A minibinder and its variants against an archaeal aspartic protease

The target was a clan AA aspartic protease, or possibly one domain of it, from a Candidatus Bathyarchaeota archaeon. All structures and effects on binding were computed rather than measured.

Target sequence: MAIRVRVRLRAIKGSSIGSEVETAALVNLGYEASAPDLVLPAKLAEGLGLWPPPREAVPAEGVAAGGQVVEVCYVTNCLEVELLTGDRTQGPIQANVAIAEREDEVLLSDFLSGVLRIAVEDPIEGLWRFRDEPLSRLRRSEAPRYWR

Starting binder: GKFKIKIPDLDEEQLKDLFELVDLYEKDREKAKKLGEKLEKKYKKIIEKGSPAKKMFLKLIKLYKDQ

Modelled complex:
């Protein structure tokens, strides 16, 4: 039903600068941000040296559908993100991170998905493309990856 | 799905204490543990029924204290 893409995440702050992880990430339409934000599961943040969070991390809130409010820790400019396909890499893009203990997959904001040039074509069939590629060049969603 | 980040409602004293704790955590874990215990007592009753941002503030104190 949803679109997931493969990304490489590289820590540029925290206790393990330069560490990398590849993971499926959800293109979370309706995750509005004014900057290239993503939600990062705390379990994955541990592996990137971002949990415990670095200096400048601030406690914050995530506001979800139905007005549900969740605890997050917000860290600016702490990851580089690259979108990986078999034939093309898009990025790196510096990203801000909302670290969430209750999330189990990486969620890309609309802003970050846009700067990675993602166009969702058919969410039921799991089809997307790079915005600058023709409609004949559709790509399929990755399988989900959960960090527990 | 619908989602956005709201900026924290913490006051200057809370942020100052948190940043001091993070600085100490990076330099001297035993002193960070002692400061974290003091801050946890200082803030527990005031924040334990607060906003999610205030709850995360208390969680961060505990996290830096228990390392």
């Amino acid at each position: 039903m949803a679109i997931r893409v493969r990304v490489r995440l590289r820590a540029i702050k925290g206790s393990s600068i330069g560490s990398e992880v590849e993971t499926a990430a959800l293109v979370n339409l309706g995750y509005e941000a004014s900057a290239p934000d993503l939600v990062l599961p705390a379990k994955l943040a541990e592996g990137l040296g971002l949990w415990p969070p670095p200096r400048e991390a601030v406690p914050a809130e995530g506001v979800a559908a139905g007005g549900q409010v969740v605890e997050v820790c917000y860290v600016t400019n702490c990851l580089e993100v690259e979108l990986l396909t078999g034939d093309r890499t898009q990025g790196p893009i510096q990203a801000n991170v909302a670290i969430a203990e209750r999330e189990d997959e990486v969620l890309l904001s609309d802003f970050l998905s846009g700067v990675l040039r993602i166009a969702v074509e058919d969410p039921i069939e799991g089809l997307w493309r790079f915005r600058d590629e023709p409609l004949s060049r559709l790509r399929r969603s990755e399988a989900p990856r959960y960090w527990r | 799905g619908k989602f956005k980040i709201k900026i924290p409602d913490l006051d200057e004293e809370q942020l100052k204490d948190l940043f001091e704790l993070v600085d100490l955590y990076e330099k001297d874990r035993e002193k960070a543990k002692k400061l974290g215990e003091k801050l946890e007592k200082k803030y527990k009753k005031i924040i334990e029924k607060g906003s999610p941002a205030k709850k995360m503030f208390l969680k961060l104190i505990k996290l830096y204290k228990d390392q």

The binder's opening strand made backbone hydrogen bonds with the target's Glu61 to Ala65 stretch, setting binder Phe3 against target Tyr31 and Val39. Its first helix lay by target Arg55, while its third covered target Trp51, Pro52, Pro53, Pro59 and Glu71. Each variant mutated the working design, the best binder so far, and replaced it only by ranking better.

Variant 1. Phenylalanine 19 to arginine ranked better and was kept. The ring had rested on target Glu56, whereas arginine lay against target Arg55. Packing between the two long side chains may have outweighed the repulsion of their positive charges.

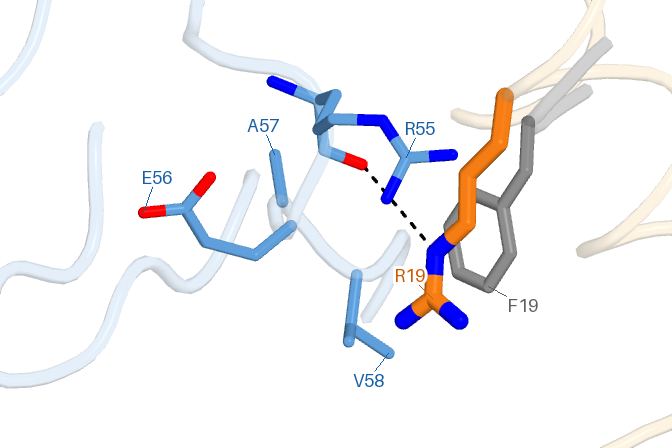
Phenylalanine 19 to arginine, with the old side chain gray, the new one orange and target residues, including Arg55 and Glu56, blue. The close-ups each come from a single predicted structure, whose polar contacts are dashed; the text counts only contacts that most of the models share.

Variant 2. Phenylalanine 3 to methionine with lysine 4 to glutamate left computed binding about level. Methionine lost target Gly62, Ala64 and Val70, but the backbone hydrogen bonds survived, and binder Ile5 gained target Tyr31 and Val72, perhaps compensating.

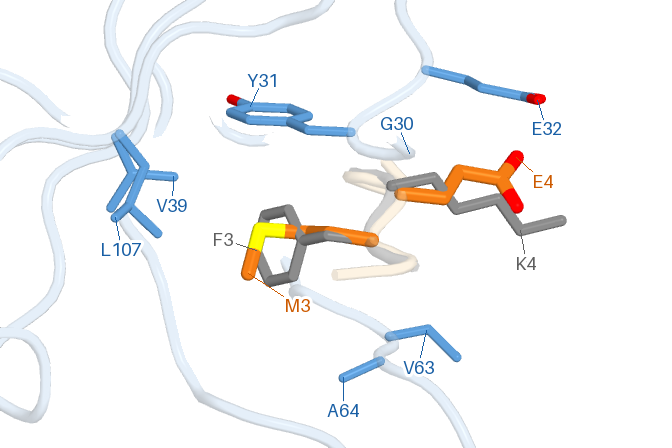
Phenylalanine 3 to methionine and lysine 4 to glutamate, near target Tyr31, Val39 and Val63.

Variant 3. Isoleucine 5 to arginine, lysine 6 to alanine, valine 22 to isoleucine and tyrosine 64 to aspartate together ranked far worse. The binder could not be placed reliably. Charges had replaced side chains that touched target Tyr74, Ala98 and Pro52, a plausible but unproven cause.

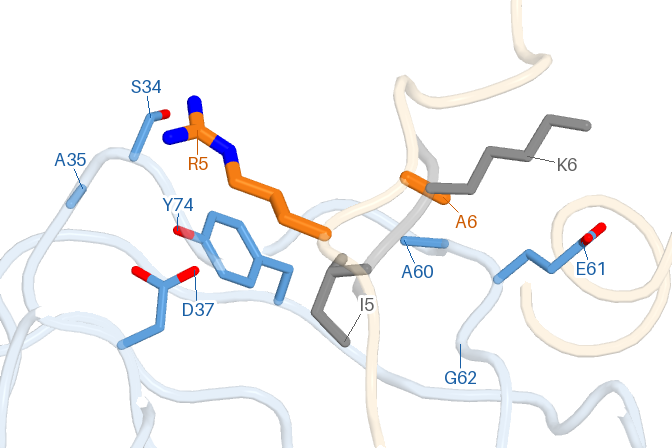
Isoleucine 5 to arginine and lysine 6 to alanine, near target Glu61 and Tyr74.

Variant 4. Proline 52 to alanine was predicted to be harmless, though it was not adopted. Alanine kept the contact with target Glu71 and gave up Glu61 and Val69, suggesting that the proline ring contributed little.

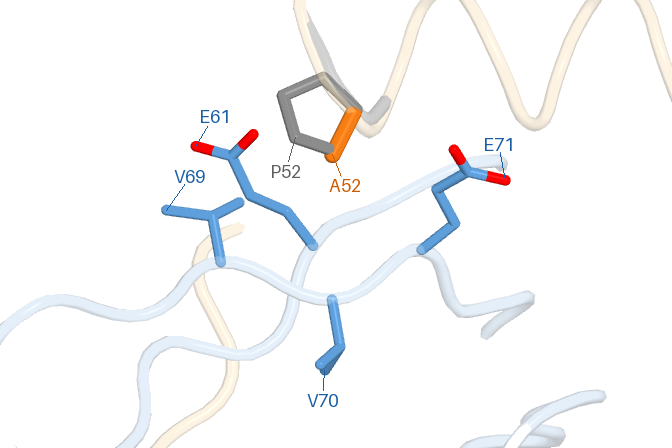
Proline 52 to alanine, beside target Glu61, Val69 and Glu71.

Variant 5. With phenylalanine 3 to tyrosine, lysine 4 to arginine, proline 52 to asparagine and phenylalanine 57 to leucine, computed binding went down. Most contacts persisted, and the asparagine added a backbone hydrogen bond to target Glu61, so the contacts did not explain the decline.

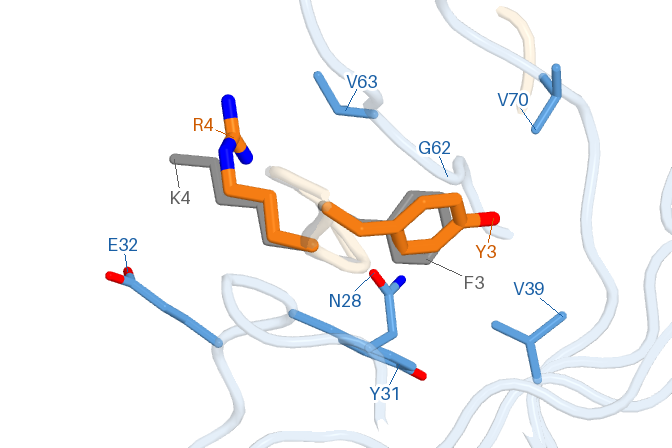
Phenylalanine 3 to tyrosine and lysine 4 to arginine, near target Tyr31 and Val63.

Variant 6. Isoleucine 7 to phenylalanine, valine 22 to leucine, leucine 63 to proline and tyrosine 64 to leucine scored far below the working design. Binder positions 7 and 22 gained contacts, but position 63 let go of target Trp51 and Pro52, and position 64 lost its hydrogen bond to target Pro53. Proline may also have disturbed the third helix.

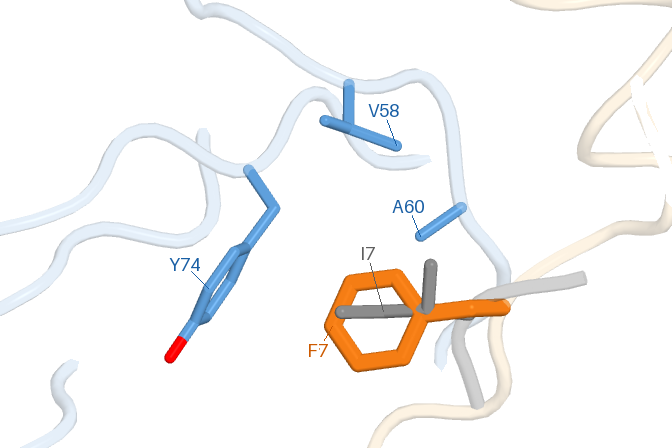
Isoleucine 7 to phenylalanine, beside target Val58, Ala60 and Tyr74.

Variant 7. Glutamate 48 to aspartate made no appreciable difference to the ranking. This second-helix position kept its charge and had no lasting contact with the target in either form.

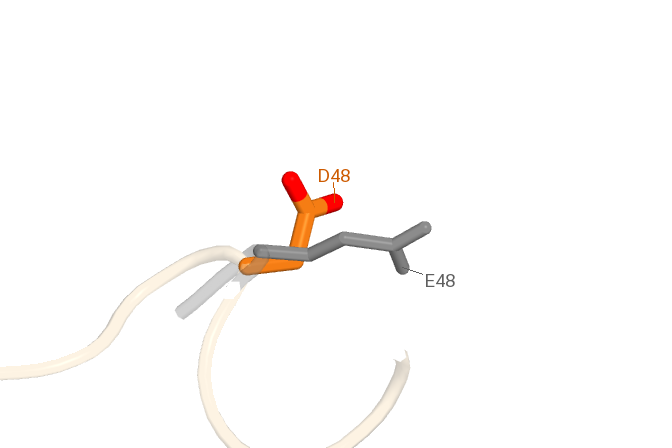
Glutamate 48 to aspartate, with no target residue close enough to draw.

Variant 8. Leucine 10 to methionine with tyrosine 25 to isoleucine was predicted to strengthen binding, and both were carried forward. In the loop after the strand, leucine had only grazed target Val58, while the longer, flexible methionine settled on target Pro59. Position 25 lost a marginal contact with target Pro52. The new packing may have helped, but neither mutation was tested alone.

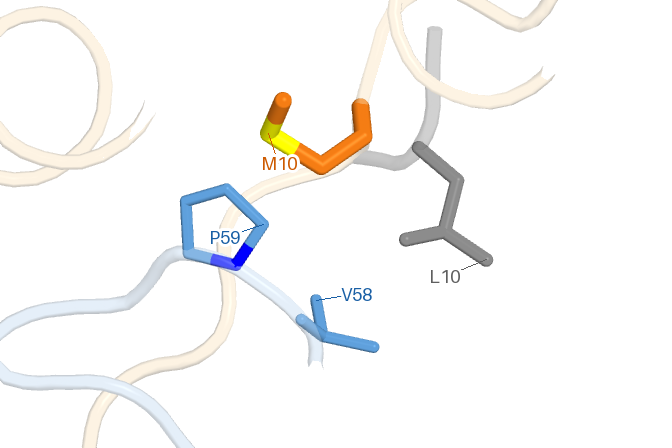
Leucine 10 to methionine, beside target Val58 and Pro59.

Variant 9. Tyrosine 64 to lysine sent computed binding sharply down. Lysine preserved the hydrogen bond to the backbone of target Pro53 but lost the packing on target Pro52 and Pro53, and contacts shifted elsewhere. Aromatic rings stack well against prolines, so the missing ring probably mattered.

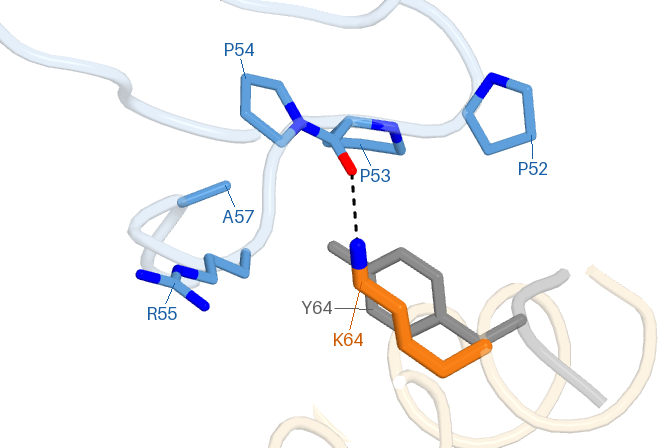
Tyrosine 64 to lysine, beside target Pro52, Pro53 and Pro54.

Variant 10. Phenylalanine 3 to leucine, lysine 6 to glutamate, arginine 19 to lysine and methionine 56 to serine ranked far worse. No trustworthy arrangement of the complex emerged, leaving the cause uncertain. Binder Met56 had touched target Trp51, Pro59, Glu71, Val72 and Cys73, a patch that a small, polar serine would be unlikely to cover.

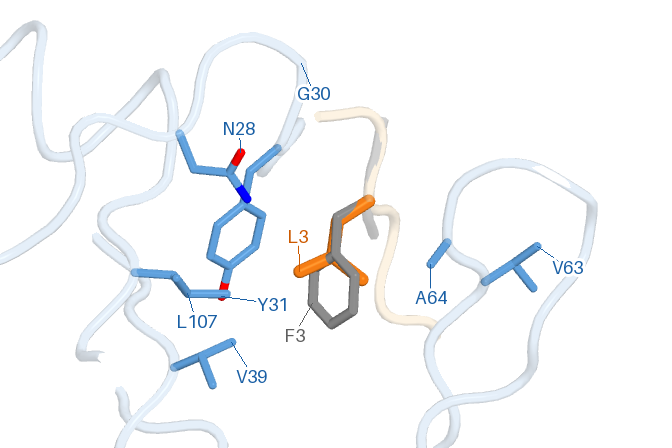
Phenylalanine 3 to leucine, near target Tyr31, Val39 and Ala64.

Variant 11. Combining lysine 2 to tryptophan, phenylalanine 3 to isoleucine, methionine 10 to phenylalanine and proline 52 to arginine was predicted to weaken binding. Tryptophan took over binder Phe3's site at target Tyr31 and Val39, and the strand's backbone pairing shifted. That rearrangement may have cost more than the arginine's new salt bridge to target Glu71 returned.

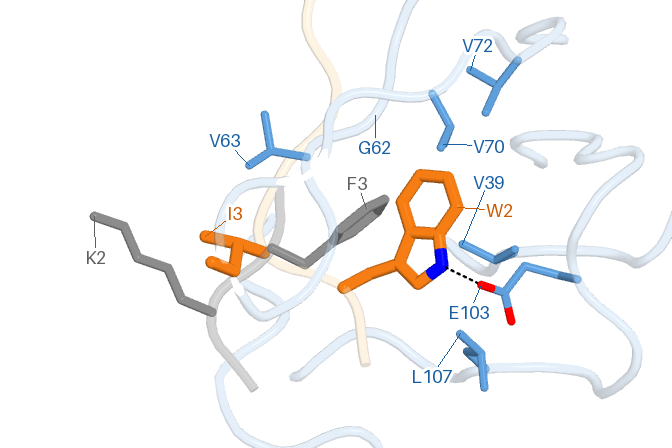
Lysine 2 to tryptophan and phenylalanine 3 to isoleucine, near target Val39 and Val63, with the old binder overlaid on the new pose.

Variant 12. Arginine 19 to threonine with leucine 60 to isoleucine scored below the working design. The short threonine lost arginine's packing on target Arg55 and its hydrogen bond to that residue's backbone. Isoleucine kept target Pro59 and Cys73 but missed Pro53. Either loss could have contributed.

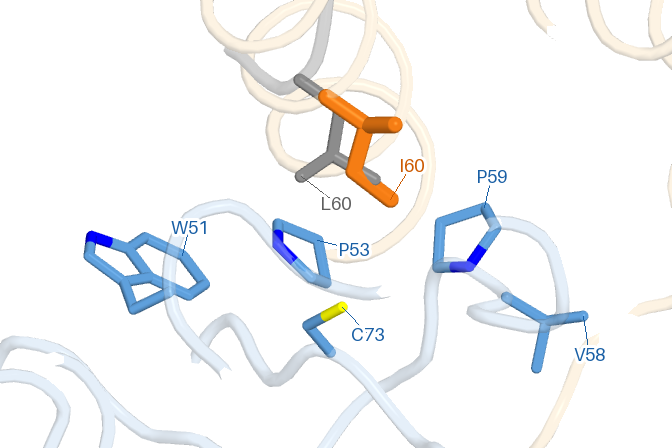
Leucine 60 to isoleucine, among target Pro53, Pro59 and Cys73.

Variant 13. With proline 8 to glutamate, glutamate 48 to aspartate, lysine 49 to glutamate and proline 52 to alanine, computed binding went up, and all were kept. Alanine retained proline's contacts, and binder Leu60 regained target Trp51. Yet binder Glu8 sat near the like charge of target Glu61, and binder positions 48 and 49 stayed off the interface, so the gain had no clear structural explanation.

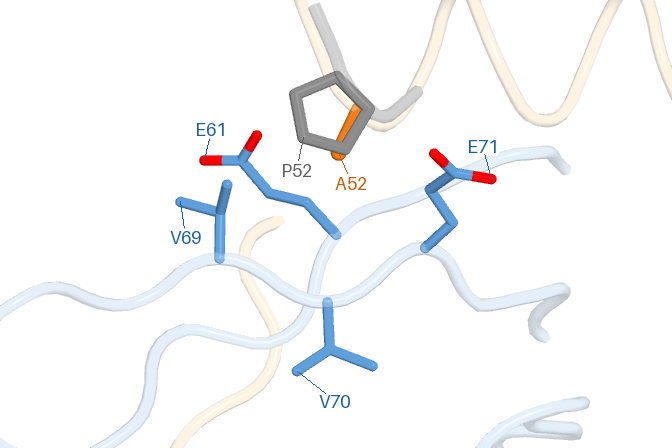
Proline 52 to alanine, near target Glu61, Val69 and Glu71.

Variant 14. Tyrosine 64 to asparagine was predicted to be very harmful. The small amide held neither the packing on target Pro52 and Pro53 nor the hydrogen bond, presumably for lack of reach and nonpolar surface.

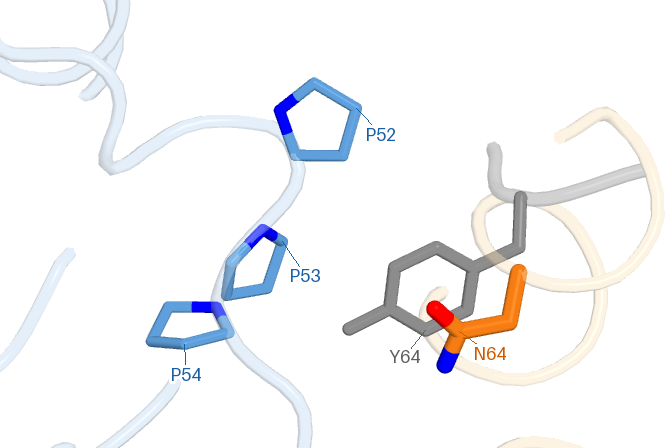
Tyrosine 64 to asparagine, beside target Pro52 and Pro53.

Variant 15. Tyrosine 64 to isoleucine ranked far worse. Isoleucine merely brushed target Pro52 and lost both interactions with Pro53. Hydrophobic character alone apparently could not replace tyrosine's flat ring and hydroxyl.

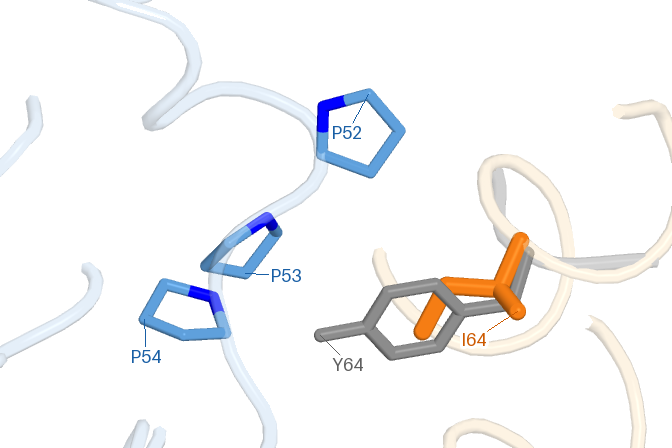
Tyrosine 64 to isoleucine, beside target Pro52 and Pro53.

Variant 16. Isoleucine 7 to phenylalanine scored about level with the working design and was set aside. The larger side chain kept target Tyr74 and added Ala60, showing that extra contact need not improve a prediction. It also suggested that variant 6 had suffered from its other mutations.

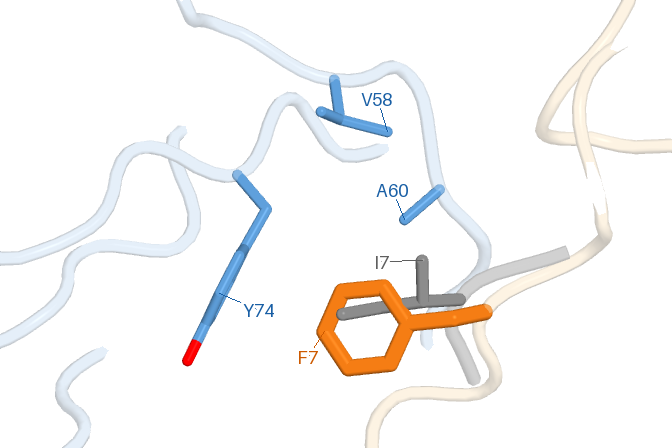
Isoleucine 7 to phenylalanine, near target Ala60 and Tyr74.

Variant 17. Arginine 19 to lysine with leucine 63 to arginine was predicted to weaken binding greatly. Lysine still lay against target Arg55 but no longer bonded to its backbone. Binder Arg63 kept target Trp51 and Pro52 and gained a salt bridge to target Glu46. The lost hydrogen bond, or a charge on that nonpolar patch, may have been responsible.

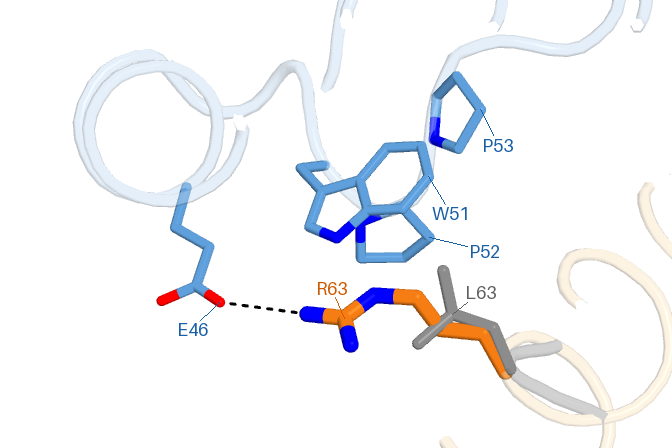
Leucine 63 to arginine, near target Glu46, Trp51 and Pro52.

Variant 18. After phenylalanine 57 to isoleucine, computed binding went down steeply. Both side chains touched target Pro59, and although neighbouring binder Met56 lost target Cys73, the contacts hardly accounted for so large a drop. The ring may have helped position the third helix.

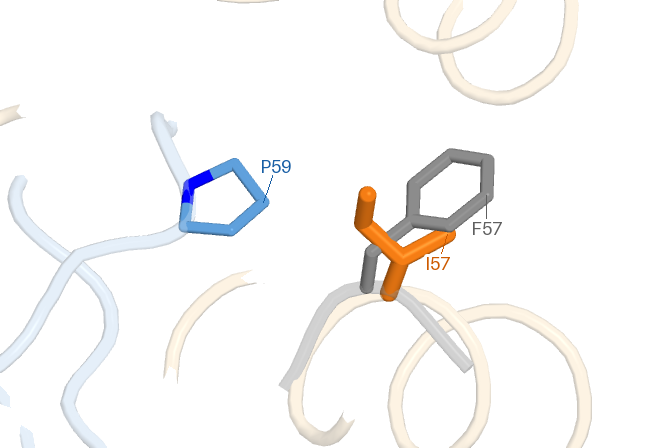
Phenylalanine 57 to isoleucine, beside target Pro59.

The best design was variant 13, which ranked far better than the start and had a confidently predicted interface. Its new residues were Glu8, Met10, Arg19, Ile25, Asp48, Glu49 and Ala52.

Final binder: GKFKIKIEDMDEEQLKDLRELVDLIEKDREKAKKLGEKLEKKYKKIIDEGSAAKKMFLKLIKLYKDQ

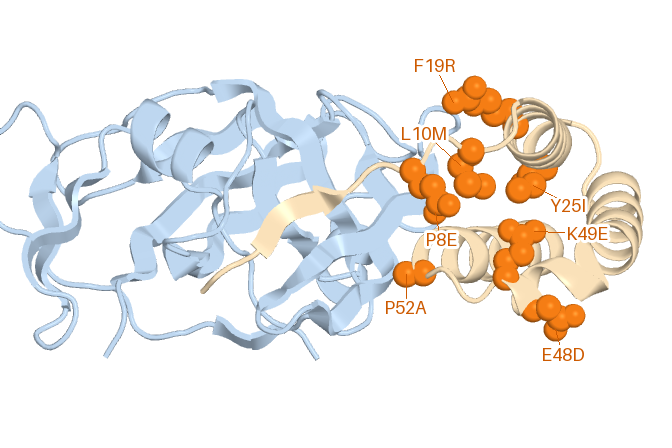
The final complex, with the target pale blue, the binder pale orange and side chains that differ from the start as orange spheres.

Against this target, the predictions favored a binder strand paired with target Glu61 to Ala65, with phenylalanine or methionine at binder position 3 and nonpolar side chains at 5 and 7. They favored a hydrophobic helix face of binder Met56, Phe57, Leu60 and Leu63 over target Trp51, Pro59 and Cys73, flanked by binder Lys59 pairing with target Glu71 and Glu101. The clearest preferences came from single mutations: binder Tyr64 against target Pro52 and Pro53, binder Phe57 over isoleucine, and binder Arg19 alongside target Arg55. Binder Met10 on target Pro59 had support only as part of a pair, while binder positions 7, 48 and 52 tolerated some change. The predictions argued against replacing binder Tyr64 or Phe57 and, less certainly, against shifting the strand's pairing or putting proline, charged or small polar residues into the hydrophobic face.